Minibinder variants against a pyridoxamine 5'-phosphate oxidase domain protein

The target was a pyridoxamine 5'-phosphate oxidase N-terminal domain-containing protein from Eubacteriales.

Target sequence: MSKLIDFLNENKYGQIATIKNNKPVMRPFQFVFEKDGKFYFSTSNTKDVYRQLKESGVAGFAVLAKDLTWARLSGEIQFVDSLEVKEEALNNNEKARAFLKTADNPIYVLFYIHRGVASLHDRTGALIEEMEI

Starting binder: GISPEDRAFAEIIEEMFKAFEEDLSPEMREANKELFEEIREALKKFKNGEITAQEFVEIFIDILKKMAALF

Co-folded model of the target and the binder:
Amino acid sequence: MSKLIDFLNENKYGQIATIKNNKPVMRPFQFVFEKDGKFYFSTSNTKDVYRQLKESGVAGFAVLAKDLTWARLSGEIQFVDSLEVKEEALNNNEKARAFLKTADNPIYVLFYIHRGVASLHDRTGALIEEMEI
Amino acid sequence: GISPEDRAFAEIIEEMFKAFEEDLSPEMREANKELFEEIREALKKFKNGEITAQEFVEIFIDILKKMAALF
């Protein structure tokens, strides 16, 4: 069992970093779920974050828990077209389900971070777990 | 006072929210002004030593959760 995956499932809200005009920008963001070693996130194609992801192809995500344990992901992003996977992602995100209703909603964007590293650290910064993703 | 490490952490968070707020449209900035006021007040209390780092992080996480729906 992965402590890092458990941590992200229990602490879904953090910040995603993207590139805008060759500079990092960040905003609050929600981790959706892990499936087959892929760490999934969603947005809509009407948002600035989508355009930035599409243009740069990279992202970072960071989460801090109440006990000051923290995780981060960094890598390339891959957009997902599979309606089956998009439906599963909606089953893991009630607010997105309420807004989008169906997995084939044309504004619905699903992506994951891969070809990078995910790590979990304690409050002193010591590494608890690290995995290539 | 608070420790140098806690002050550095608070200043990083403060600058992050300033940049985020400045990047929002006027409509979005207004719609979320109470959340920005909440984080500014929490930062002030933390920098003044009125709440612990753990108490501040709880407030910070709650605010992130409320704002994440915007993206």

All structures and binding outcomes here were predicted by computer, and none was measured.

Trial 1 made M67R in the binder's C-terminal loop, where methionine rested against target P28. Predicted binding went down relative to the parent sequence, meaning the best design so far, which only an improvement replaced. The variant could not be placed reliably on the target. A charged side chain probably suited the nonpolar proline ring poorly.

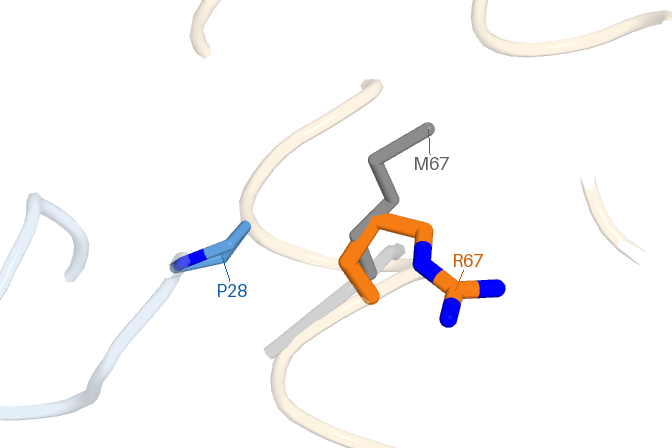
M67R beside target P28, with the old side chain gray, the new one orange and target residues blue. Each close-up shows one of several predicted models, with close polar atoms joined by dashes; the text counts only contacts that most of the models share.

Trial 2 paired A68G with L70R in the same loop. A68 had touched target Y13, P28 and F29, while the backbone of L70 hydrogen-bonded to target K47. The variant was predicted to bind less readily, and no dependable pose emerged. Glycine may have loosened the loop, or arginine may have been repelled by that lysine; the effects could not be separated.

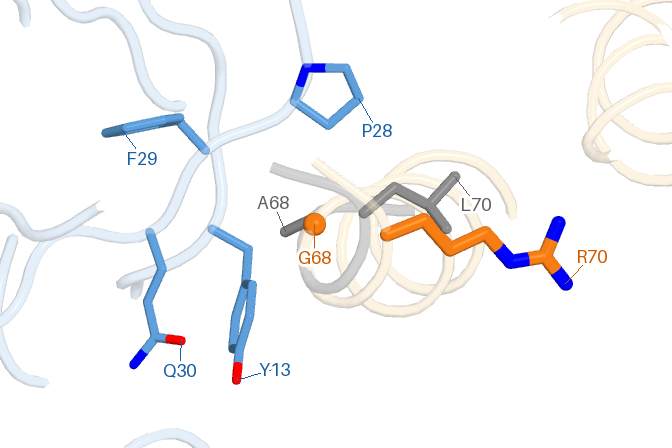
A68G and L70R with target Y13, P28, F29 and Q30.

Trial 3 changed the binder's last residue with F71R. The phenylalanine had lain against target R27, P28 and F29, its backbone hydrogen-bonded to target T43. Modelled binding was weaker than the parent's. With no trustworthy complex to inspect, the likely explanation was that arginine could not replace an aromatic ring's packing, especially beside a positive target residue.

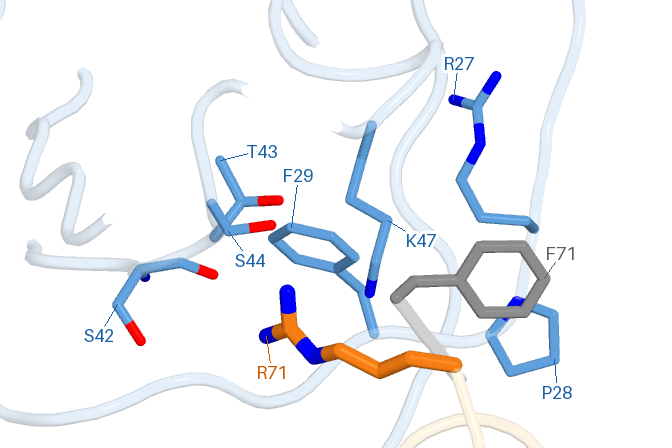
F71R laid onto the parent's pose, with target R27, P28, F29, T43 and K47 among the residues drawn.

Trial 4 tested A68K alone, replacing the loop alanine next to target Y13, P28 and F29. Predicted binding stayed about flat. The lysine found no lasting partner and the binder shifted: its F17 reached target P28 as M67 left it, and its D62 formed a salt bridge with target K66. Gains and losses may have cancelled out.

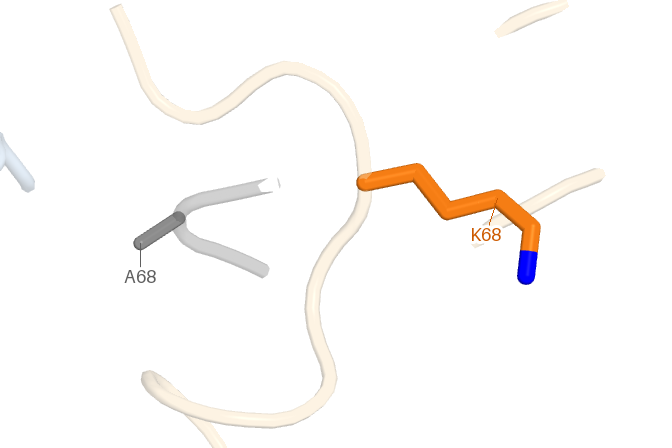
A68K with the old binder laid onto the new pose and no target residue near enough to draw.

Trial 5 put A53H into helix 3, where alanine had no consistent contact with the target. The binder was now expected to bind less readily, and its placement became uncertain. The contacts did not explain this result.

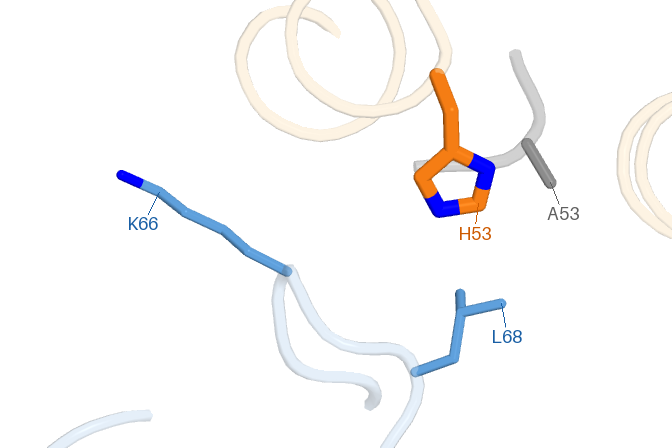
A53H with target K66 and L68.

Trial 6 made K65Y in helix 3, at a lysine that leaned on target Y13. The prediction came out weaker than for the parent sequence and gave no reliable pose. Perhaps a rigid ring could not fit where the flexible lysine chain had lain.

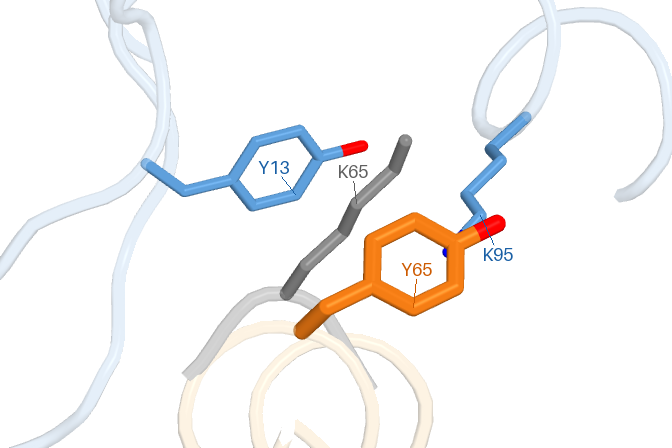
K65Y with target Y13 and K95.

Trial 7 introduced I61A, at a helix 3 isoleucine that contacted target A65 and K66. Computed binding went down, and no convincing complex was found. Alanine was probably too short to cover the nonpolar parts of those residues.

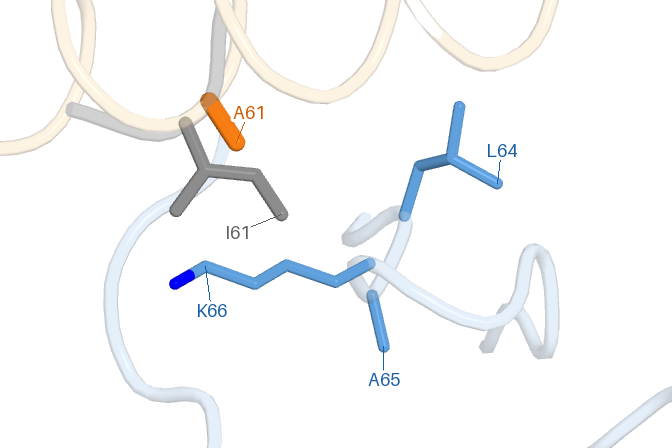
I61A with target L64, A65 and K66.

Trial 8 made M16S in helix 1, where methionine sat against target Q15 and M26. The binder was predicted to bind more readily and became the parent sequence. Serine kept the M26 contact and added a hydrogen bond to Q15. Binder I12, F17 and D23 also reached target M26, P28 and K47, respectively, while binder M67 and A68 came off P28. A small hydroxyl side chain plausibly suited the glutamine's amide and let the helix settle closer.

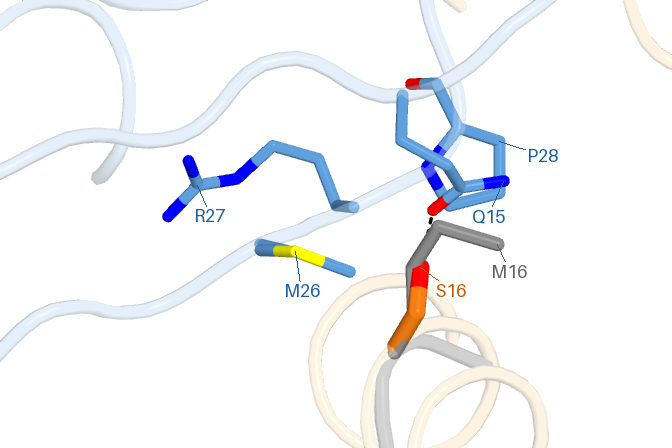
M16S with target Q15, M26, R27 and P28, the old binder laid onto the new pose.

Trial 9 placed A19N one turn along helix 1, where alanine only grazed target M26. Predicted binding was far stronger, and the substitution was carried forward. Asparagine hydrogen-bonded to the backbone of that methionine. Elsewhere, binder M28 met target F99, and the backbones of binder M67 and A69 bonded to target K95 and K47, though some earlier contacts disappeared. The amide likely anchored the helix to an exposed backbone group on the target strand, which a methyl group cannot do.

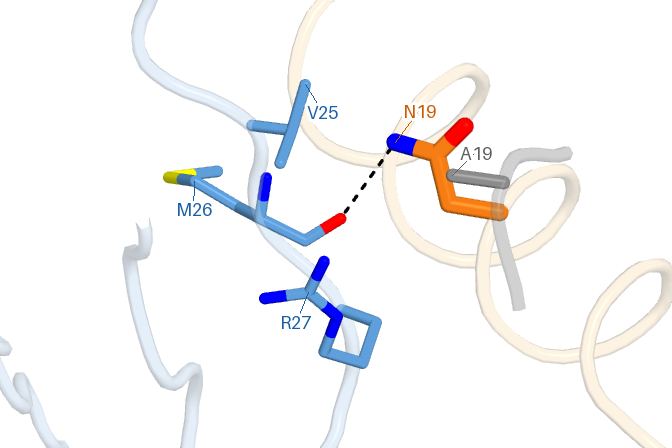
A19N with target V25, M26 and R27.

Trial 10 tried M67Q, at a loop residue whose contact was now a backbone hydrogen bond to target K95. Predicted binding fell sharply. That bond survived, but binder A69 and L70 lost their backbone bonds to target K47 and Q30, and binder S16 left target M26. Since arginine had also fared worse here, methionine's nonpolar character may have helped hold the loop in shape.

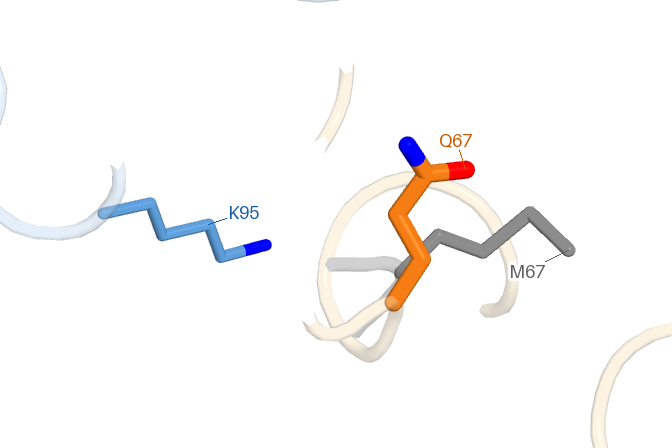
M67Q with target K95.

Trial 11 combined A53K and F60Q in helix 3. A53 had no regular target partner, and F60 only brushed target L64. The variant was predicted to bind more readily and became the new parent sequence. K53 and Q60 made only faint contact with target L64 and Q15, respectively. Binder S16 gained target R27, while the salt bridge from binder D62 to target K66 disappeared. These changes did not clearly explain the gain, and neither substitution could be credited alone.

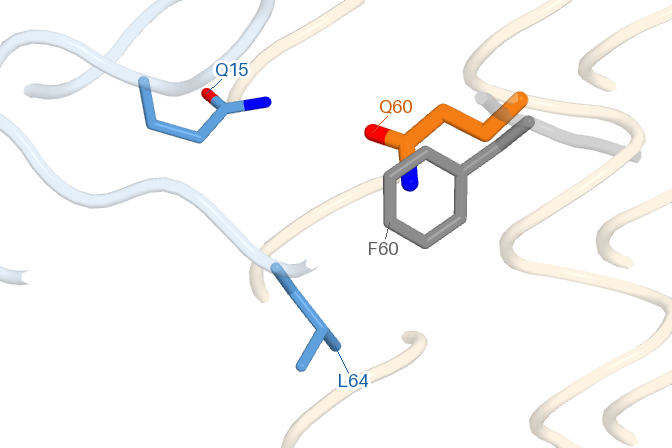
F60Q with target Q15 and L64.

Trial 12 joined M28I in helix 2 with L64I in helix 3. Binder M28 had touched target F99; binder L64 had packed against target Y13 and P28, with a backbone bond to target K95. Modelled binding was weaker. Both isoleucines kept the packing partners, but position 64 lost its hydrogen bond. Branching close to the backbone may have disturbed either helix.

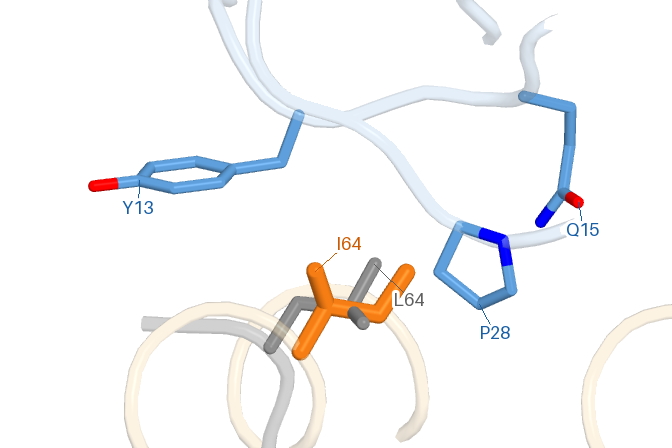
L64I with target Y13, Q15 and P28.

Trial 13 made A68S, at a loop alanine that by then had no persistent target contact. Computed binding was essentially flat, so the parent stayed. Serine found no partner either, and a few packing contacts rearranged elsewhere. Together with A68K, this suggested that the position tolerated polar side chains.

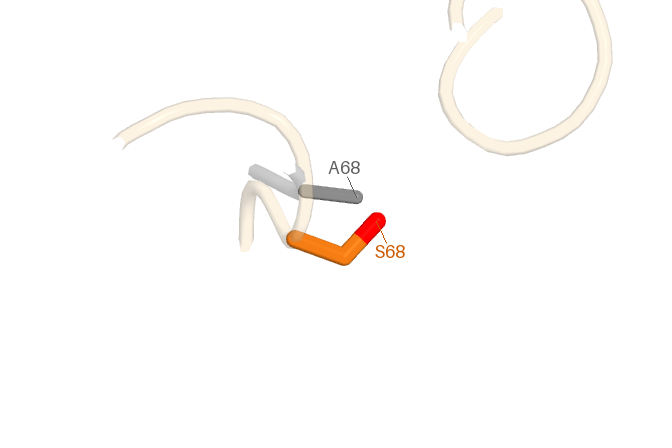
A68S, with no target residue close enough to draw.

Trial 14 introduced L70P, where the loop leucine lay against target Y13 and P28. The binder was predicted to bind about as before, and proline was not retained. It touched target F99 instead, and its backbone bonded to target K47 as binder A69 lost that link. The loop apparently traded one workable arrangement for another.

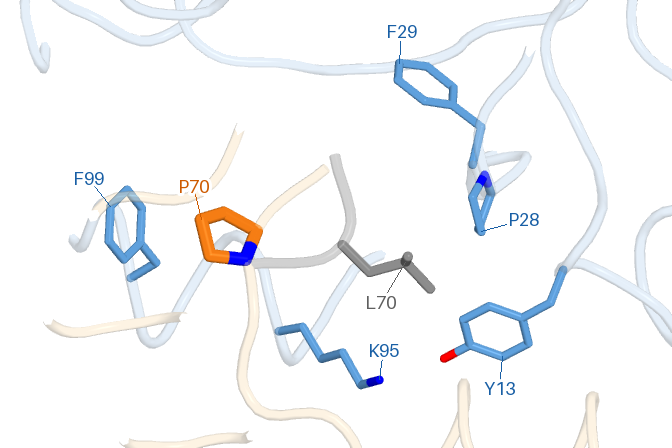
L70P with target Y13, P28, F29, K95 and F99.

Trial 15 made D23Q in helix 1. The aspartate had contacted target K47 and D48 and hydrogen-bonded to the backbones of target D48 and V49, sitting close to D48's like charge. Predicted binding was weaker. Glutamine bonded to the backbone of target M26 instead, the pose moved, and binder S16 lost its bond to target Q15. A short carboxylate suits the backbone NH groups at the start of a helix, which probably outweighed the repulsion.

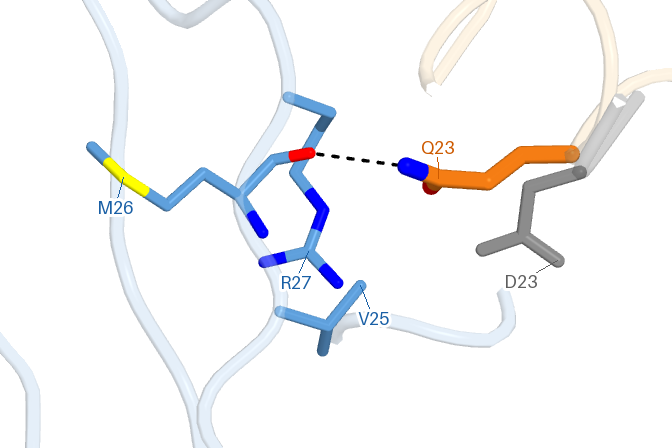
D23Q with target V25, M26 and R27, the old binder laid onto the new pose.

Trial 16 combined L24F, at a loop residue skimming target K47, with L64A, at the helix 3 leucine contacting target Y13, P28 and K95. Predicted binding dropped steeply. F24 still hardly reached K47, A64 kept only a glancing contact with Y13, and binder M28 lost target F99. Losing the leucine's bulk seemed the likelier cause, although L24F could have contributed.

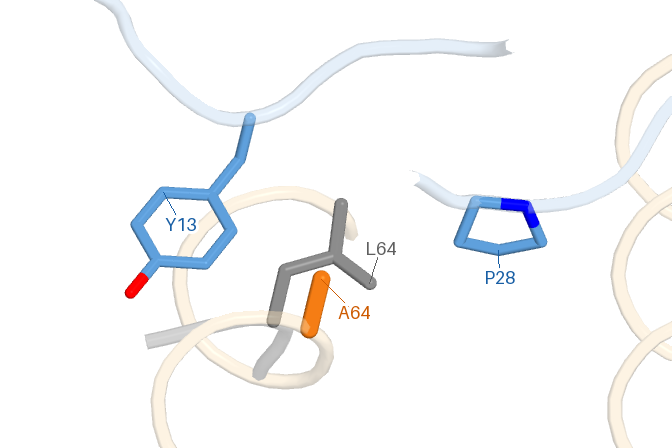
L64A with target Y13 and P28.

Trial 17 tested I12V in helix 1, where isoleucine rested on target M26. The variant was expected to bind much as before and did not replace the parent. Valine held the same contact, so the extra carbon apparently mattered little.

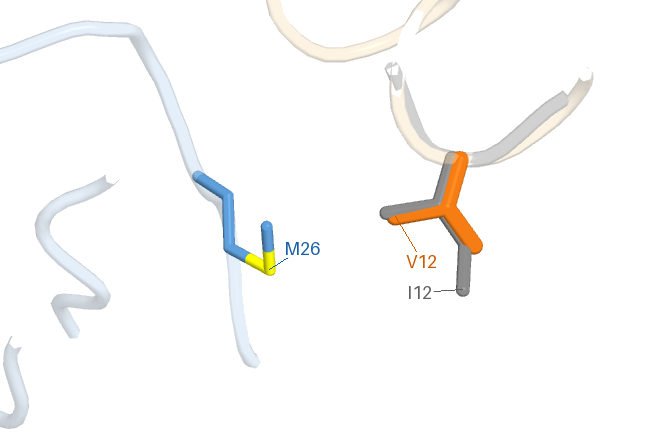
I12V with target M26.

The best design overall came from trial 11 and carried M16S, A19N, A53K and F60Q. It was predicted to bind far better than the starting binder, with a confidently modelled interface.

Final sequence: GISPEDRAFAEIIEESFKNFEEDLSPEMREANKELFEEIREALKKFKNGEITKQEFVEIQIDILKKMAALF

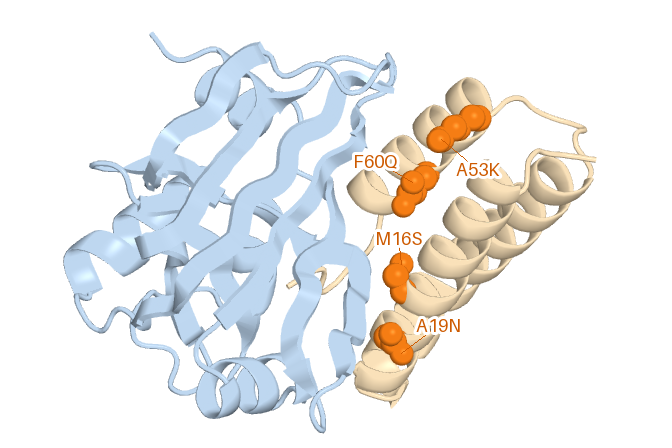
The whole final complex, with the target pale blue, the binder pale orange and side chains that differ from the start as orange spheres.

Against this target, the predictions favored short polar side chains along binder helix 1: serine at 16 for target Q15, asparagine at 19 for the backbone of target M26, and aspartate at 23 for the backbones of target D48 and V49. Nonpolar packing surrounded those bonds. Binder F17, F20 and L64 covered target P28, binder I61 met target A65 and K66, binder F9 and V57 met target L64, and binder M28 and F71 met target F99, although several of these positions were never varied.

The predictions also favored keeping the binder's flexible K65, nonpolar M67 and aromatic F71, whose backbones bonded to target K95 or K47, and adding K53 and Q60 as a pair. Binder positions 12, 68 and 70 allowed some variety. The substitutions to avoid were arginine or glutamine at 67, arginine at 71, tyrosine at 65, histidine at 53, alanine at 61 and glutamine at 23. Replacing binder L64, or combining A68G with L70R, also looked unfavorable, though that evidence came only from paired substitutions.